A phenylalanine, its aromatic ring flanked by lysine and arginine, sits on a helix of the DUF2132 domain-containing protein from Pseudomonadota. This protein is the target for an 86-residue minibinder.

Target sequence: MTNPSAKDPLHGVTLEALLNRLVARFGWEQLAKRININCFKSDPSIKSSLKFLRRTPWARKEVEDLYLASLNDAHTTEPQPPADNPWNNRQRK

Starting binder sequence: SIYFLLLLLAEKMIEAKKNGDLKKYKSYRNLSLFIADYAEHYIKNEPPDPKEAQEKFIEFLKGELEDDEGIDENDAKEFMEALLNQ

Here is the predicted structure of the unmutated complex.
């Protein structure tokens, strides 16, 4: 169980889990481009990044905002194949 | 000051690499990167109170020094003294 907290969807998600999900989705390279922080560029790891994010509220906010944006961006995420998409409806090529 | 801190940190990194202490070298390199990120952010976003910015930086540094097992306890004291020495 996570720490008791307000009725916020982020409170059910540890910072570690949130970061792991972003890295799985974007990779360290793309994550570093979206959030310009040297700890994502130079020998990045979950452990070192968590240390920095726990101490650095502005960086943590950027990471949290990116995660929330990824959850709210359903039509660009495409977790399922589109049922009737013009790109997928090409006859050949 | 931050300049004294960075100078001392660089000296400790050189010594660690020379001695083959890769854990210490990596920890101090990561600390240097965190300091650079922190300083760049505050320069770009200019906090309204320089004293508050310094206090937040001290709190940040204390946390990193306490959490990283690769940082020597005597070095951590020297780093904090270098930051606080004007």
């Amino acid at each position: 169980m996570t720490n008791p907290s307000a009725k916020d969807p982020l409170h059910g998600v540890t910072l570690e889990a949130l970061l792991n999900r972003l890295v799985a989705r974007f990779g360290w390279e793309q994550l570093a481009k979206r959030i310009n922080i040297n700890c994502f560029k130079s020998d990045p790891s979950i452990k070192s990044s968590l240390k920095f994010l726990r101490r650095t509220p502005w960086a943590r906010k950027e990471v949290e905002d990116l995660y929330l944006a990824s959850l709210n961006d359903a039509h660009t995420t495409e977790p399922q194949p589109p049922a009737d998409n013009p790109w997928n409806n090409r006859q050949r090529k | 000051s931050i300049y004294f801190l960075l100078l001392l940190l660089a000296e400790k990194m050189i010594e660690a690499k020379k001695n083959g202490d890769l854990k210490k070298y990596k920890s101090y390199r990561n600390l240097s990167l965190f300091i650079a990120d922190y300083a760049e952010h505050y320069i770009k976003n200019e906090p309204p109170d320089p004293k508050e910015a310094q206090e937040k930086f001290i709190e940040f540094l204390k946390g990193e020094l306490e959490d990283d097992e690769g940082i020597d306890e005597n070095d951590a004291k020297e780093f904090m003294e270098a930051l606080l020495n004007q």

Every structure and change in binding described here is computed, and none is measured at the bench. Each round mutates the working design, meaning the best binder so far.

Round 1 makes L33→N + F60→L, in the binder's second and third helices. The starting design cannot be placed reliably on the target, so neither original residue has known partners. The pair is predicted to be deleterious and is dropped. The mutant's placement is also uncertain, leaving no contacts to explain the result.

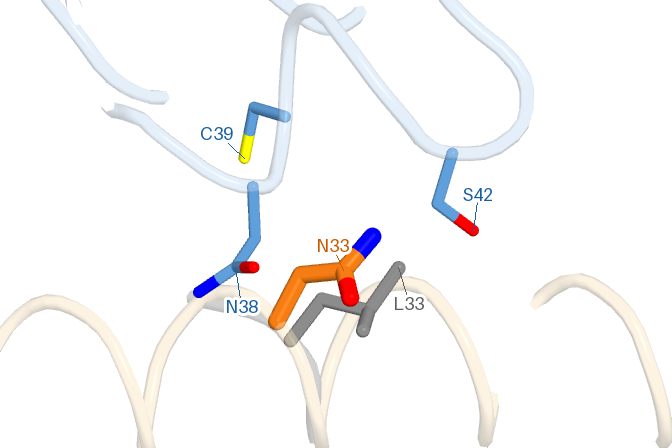
Binder L33→N near target N38, C39 and S42, with the old side chain in gray, the new one in orange and target residues in blue. In every panel, a dashed line is a polar contact in that particular model; a bond that most other predictions lack is treated as absent in the text.

Round 2 tries N30→S + D37→A, shortening two polar side chains on helix 2 whose partners are likewise unknown. Predicted affinity decreases, and the starting sequence remains the working design. Again there is no dependable arrangement from which to read a cause.

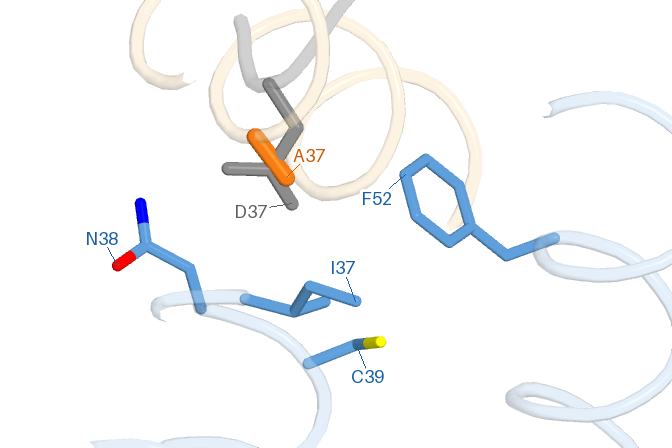
Binder D37→A with target I37, N38, C39 and F52.

Round 3 makes F34→D, exchanging a helix 2 aromatic with no assignable contacts for a short, acidic side chain. Predicted affinity increases greatly, and the mutation is kept. The binder now has a defined position, with D34 resting against target F52. Aspartate is an unusual partner for an aromatic ring, but a small polar residue may let the helix settle where a bulky hydrophobic one does not.

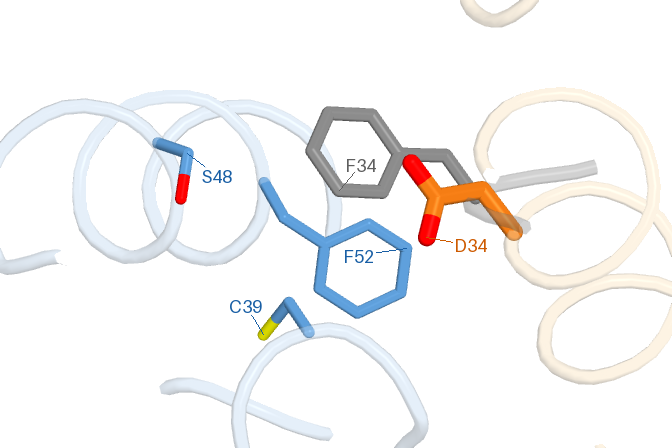
Binder F34→D with target C39, S48 and F52.

Round 4 turns to helix 3 with E64→M. The glutamate lies against target R55 and forms a salt bridge with it. The change is predicted to be beneficial and joins the working design. Methionine touches target K51, F52 and R55, and its flexible, nonpolar chain plausibly suits the ring and the hydrocarbon stems of the basic residues. Elsewhere, binder D68 gains a salt bridge to target K51, binder D37 shifts from target I37 to F52, and binder L33 loses a backbone hydrogen bond to target N38.

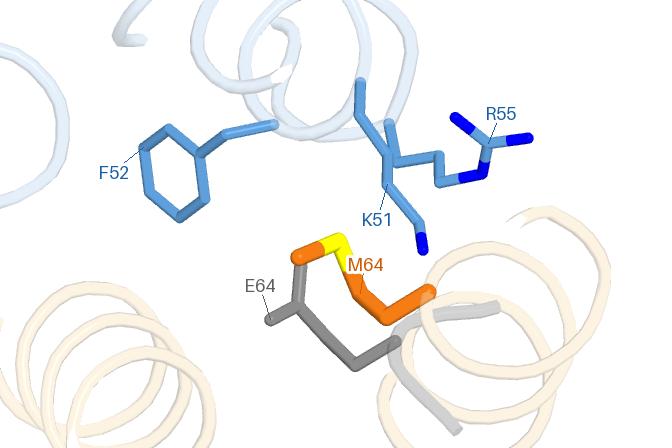
Binder E64→M with target K51, F52 and R55.

Round 5 combines L33→Y + P47→G. Binder L33 leans on target N38, while P47 lies in a loop with no lasting target contact. The pair is predicted to be neutral and is not kept. Tyrosine reaches target S42 as well as N38, so touching more of the target does not necessarily improve a design.

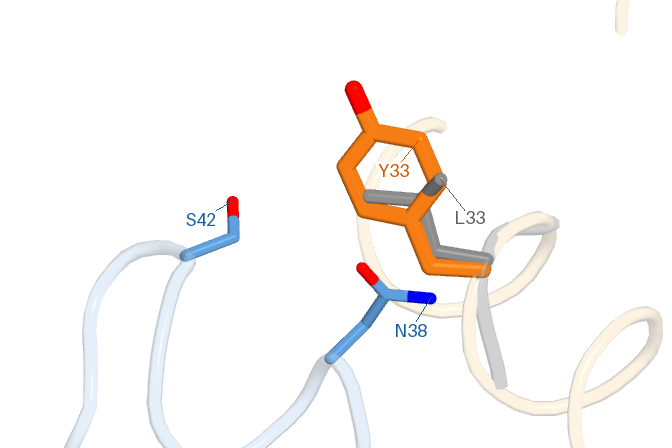
Binder L33→Y with target N38 and S42.

Round 6 makes Y38→S on helix 2, where the tyrosine rests on target T56. Predicted affinity decreases sharply, so tyrosine stays. With serine, the binder can no longer be placed with confidence. A tiny polar side chain probably offers too little nonpolar surface to seat this part of the helix.

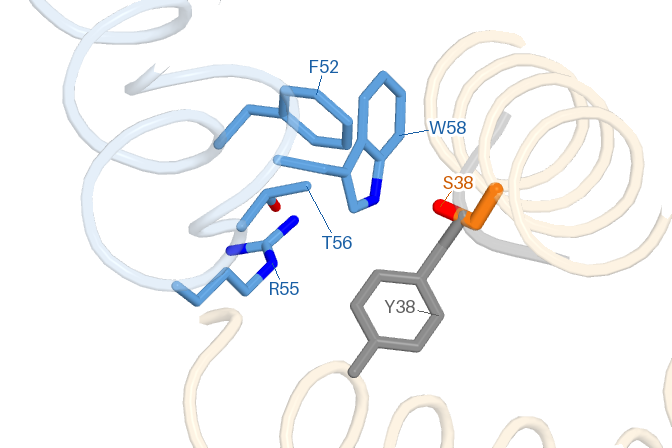
Binder Y38→S with target F52, R55, T56 and W58.

Round 7 tests L8→A + Y38→V. Binder L8, on helix 1, has no consistent target partner, and Y38 still meets target T56. Predicted affinity increases, and both mutations are carried forward. A8 makes no steady contact either, while V38 packs against target F52. Binder L33 regains its backbone hydrogen bond to target N38, binder D37 returns to target I37, and binder M64 leaves F52. Compact, nonpolar valine may fit well beside the ring, but its effect cannot be separated from that of L8→A.

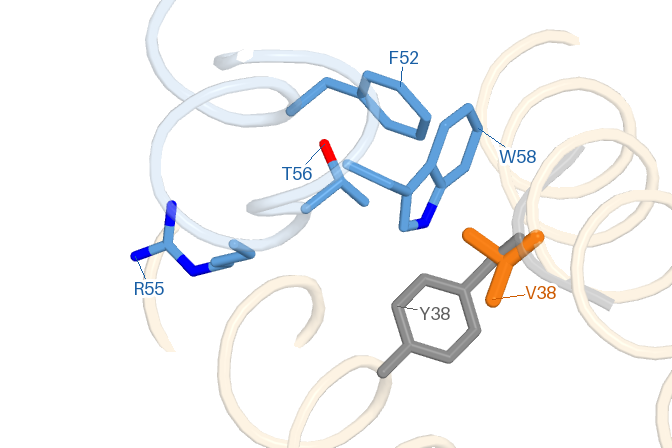
Binder Y38→V with target F52, R55, T56 and W58.

Round 8 lengthens an acidic loop residue with D68→E. In the current working design, D68 no longer holds a steady contact with the target. Predicted affinity is essentially unchanged, and aspartate is retained. Glutamate forms a salt bridge with target K51, but binder M64 loses its backbone hydrogen bond to that lysine, so gain and loss may cancel.

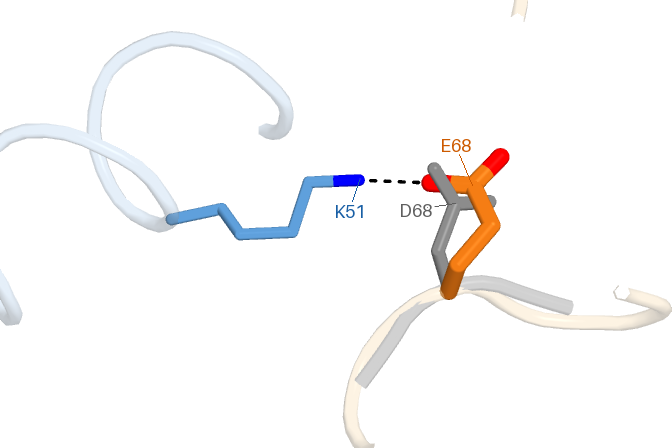
Binder D68→E with target K51.

Round 9 makes M64→W. The methionine lies along target K51 and R55, with a backbone hydrogen bond to K51. This mutation is predicted to be strongly deleterious and is discarded. Tryptophan only grazes R55. Its broad, rigid ring probably cannot follow the target's side chains as methionine does, which suggests that shape matters here as well as hydrophobicity.

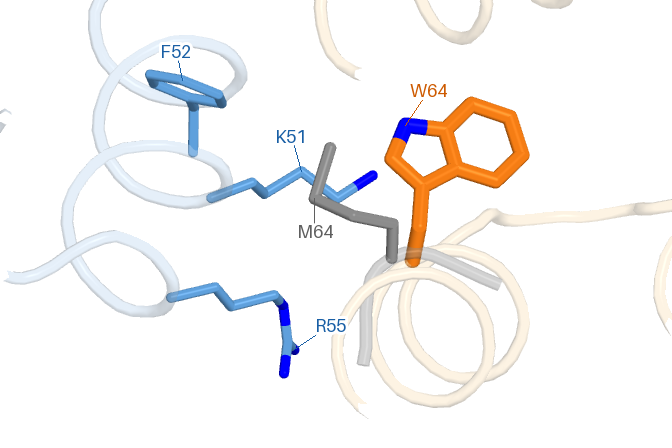
Binder M64→W with target K51, F52 and R55.

Round 10 tries D37→V on helix 2. The aspartate packs against target I37 and N38 and hydrogen-bonds to both the backbone and side chain of N38. There is a large decrease in predicted affinity, and D37 stays. Valine touches target I37 and W58, but its side chain cannot form hydrogen bonds. Binder N30 and D34 pick up bonds to N38, apparently without making up the loss. The backbone hydrogen bonds of binder L33 and M64 also disappear, as does the contact of binder F60 with target F52.

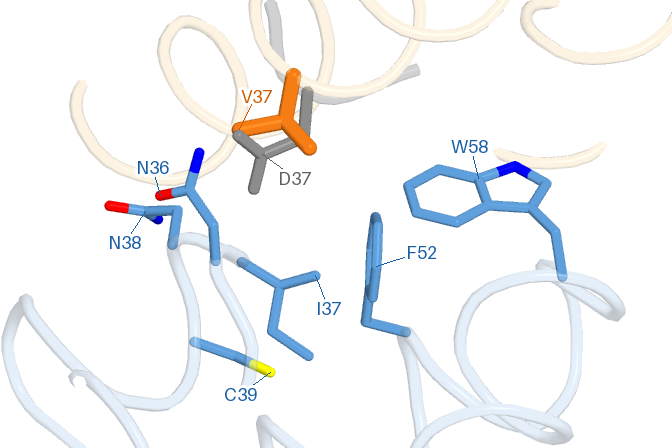
Binder D37→V with target N36, I37, N38, C39, F52 and W58.

Round 11 makes F60→D on helix 3, where the binder's ring sits against target F52, R55 and T56. Predicted affinity decreases steeply, and the working design keeps phenylalanine. Aspartate finds no stable partner, even with R55 nearby. Binder G63 loses its backbone hydrogen bond to R55, and binder M64 lets go of target K51. The ring's packing likely helps hold this stretch of helix against the target.

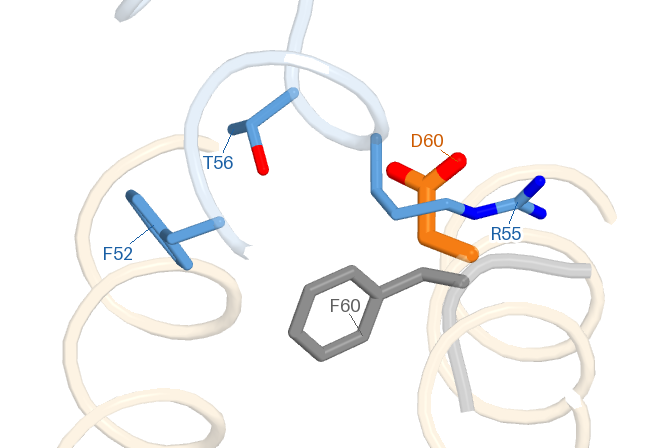
Binder F60→D with target F52, R55 and T56.

Round 12 tests D67→N, farther along helix 3. The aspartate touches target K51 and forms a salt bridge with R55. The swap is predicted to be highly deleterious and is rejected. Asparagine scarcely reaches R55, binder V38 and F60 slide from target F52 to W58, and the backbone bond from binder M64 to K51 is lost. Because asparagine is nearly the same size as aspartate, the missing negative charge is the likely cause.

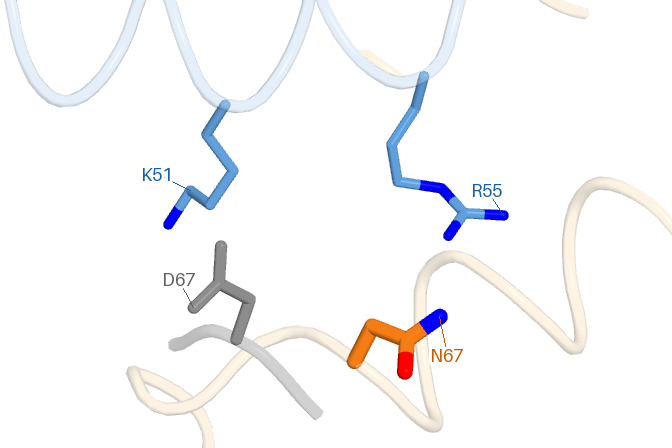
Binder D67→N with target K51 and R55.

Round 13 pairs H41→Y + D67→E. Binder H41, on helix 2, lies against target W58, and D67 engages target K51 and R55. The predicted effect is neutral, so neither mutation is adopted. Tyrosine keeps the W58 contact. Glutamate packs along K51 and R55 and forms salt bridges with target R54 and R55, although binder M64 loses its backbone bond. Read alongside round 12, this suggests that charge matters more than length at position 67, with the caution that the paired mutations could offset each other.

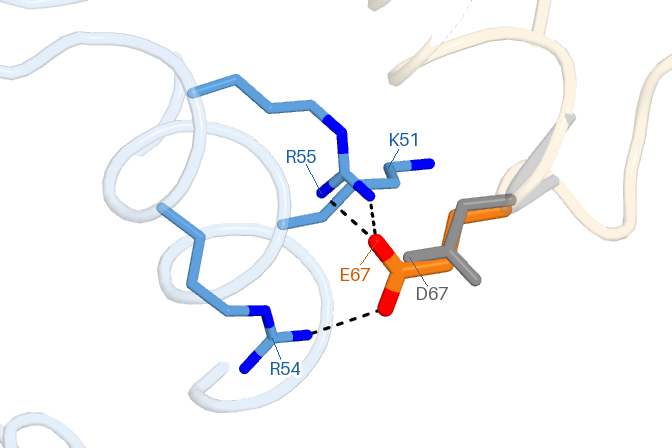
Binder D67→E with target K51, R54 and R55.

Round 14 makes N30→H on helix 2. The asparagine hydrogen-bonds to S42 and D43 in a target loop. Predicted affinity decreases, leaving N30 in place. Histidine rests against D43 without those bonds, binder R29 loses its salt bridge to D43, and binder M64 loses its backbone bond to target K51. The larger ring seems unable to reproduce the amide's bonding geometry.

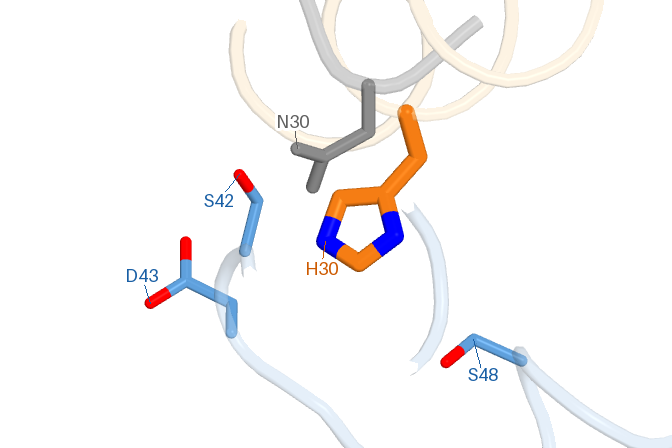
Binder N30→H with target S42, D43 and S48.

Round 15 applies D37→A on its own, removing the carboxylate from a residue that touches target I37 and hydrogen-bonds to N38. The mutation is predicted to be strongly deleterious and is set aside. Alanine holds no steady contact, and binder L33 loses its backbone bond to N38, although binder N30 gains a bond there. Since both valine and alanine fare badly, lost hydrogen bonding is a likelier explanation than crowding.

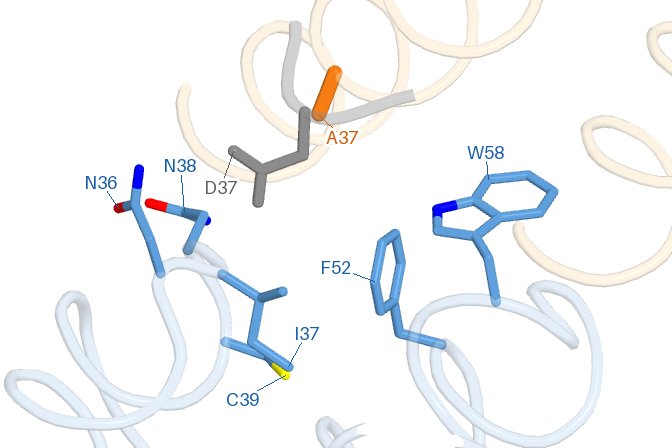
Binder D37→A with target N36, I37, N38, C39, F52 and W58.

Round 16 tries V38→I, adding a carbon to a binder side chain that meets target F52. Predicted affinity decreases, and valine remains. Isoleucine spreads across target F52, T56 and W58. However, binder F60 moves off F52 and T56 onto W58, and binder G63 loses its backbone bond to target R55. The branched side chain appears to gain its contacts at the expense of helix 3.

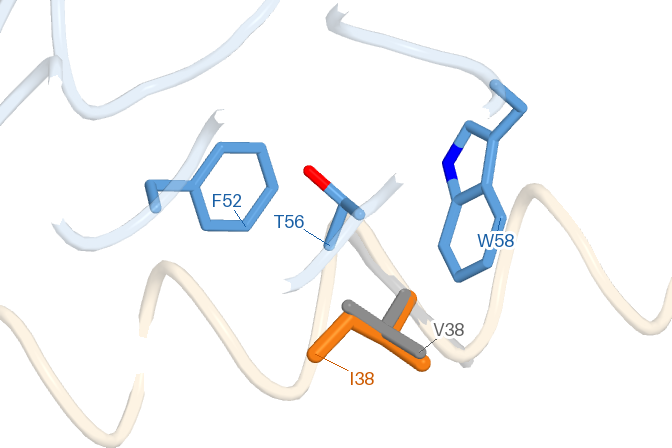
Binder V38→I with target F52, T56 and W58.

Round 17 makes D34→I, where the aspartate sits against target F52. A large decrease in predicted affinity follows, so D34 is retained. Isoleucine still touches F52, but binder F60 loses target T56 and binder M64 loses its backbone bond to target K51. These modest shifts do not fully explain the size of the drop. With phenylalanine also faring poorly here, the position seems to prefer something small, polar or negatively charged, though these variants cannot tell those properties apart.

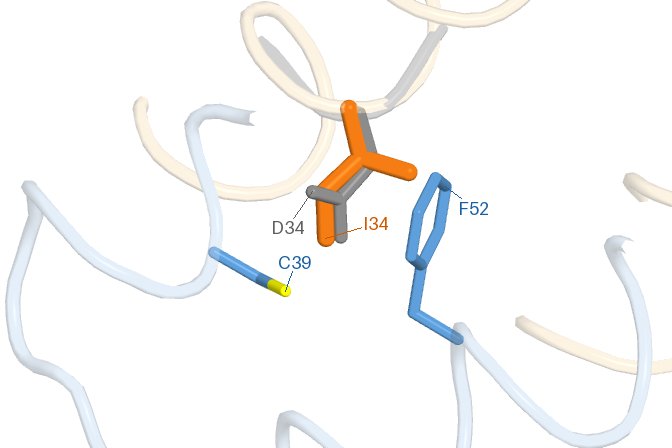
Binder D34→I with target C39 and F52.

Round 18 combines F60→Y + M64→E. Binder F60 contacts target F52, R55 and T56, while M64 contacts target K51 and R55. Together the mutations are predicted to be deleterious, and neither is kept. Tyrosine holds R55 and T56 but loses F52, and glutamate trades methionine's packing and backbone bond for a salt bridge to R55. This agrees with the preference for methionine in round 4, although tyrosine's share of the effect is unknown.

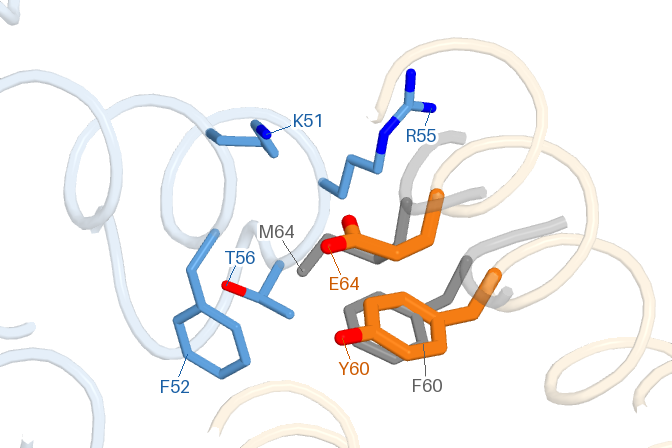
Binder F60→Y + M64→E with target K51, F52, R55 and T56.

The best design overall is the one from round 7, carrying L8→A + F34→D + Y38→V + E64→M. Its predicted affinity is far above that of the start, and its interface is modelled with confidence.

Final binder sequence: SIYFLLLALAEKMIEAKKNGDLKKYKSYRNLSLDIADVAEHYIKNEPPDPKEAQEKFIEFLKGMLEDDEGIDENDAKEFMEALLNQ

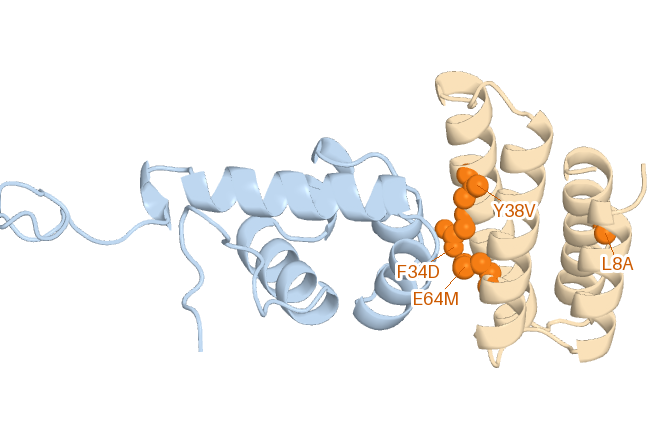
The whole final complex, with the target in pale blue, the binder in pale orange and side chains that differ from the start as orange spheres.

The predictions favor a binder that surrounds target F52 with closely fitted side chains from helices 2 and 3. That means aspartate at binder position 34, phenylalanine at 60 and a nonpolar residue at 38, where valine does better than isoleucine. Beside them, binder H41 rests against target W58, and tyrosine appears tolerable in its place.

On helix 2, the favored polar contacts come from binder D37, which hydrogen-bonds to target N38, and binder N30, which bonds to target S42 and D43 next to the salt bridge from binder R29. On helix 3, target K51 and R55 are best met by a flexible methionine at binder position 64 and a negative charge at 67.

The changes to avoid, according to these predictions, are bulky hydrophobic residues at binder position 34, histidine at 30, serine at 38, aspartate at 60, tryptophan or glutamate at 64, and loss of the carboxylate at 37 or 67. Extra contacts at 33 or 68 bring no evident predicted gain, and a larger side chain is disfavored when it displaces the neighbors already fitted around target F52.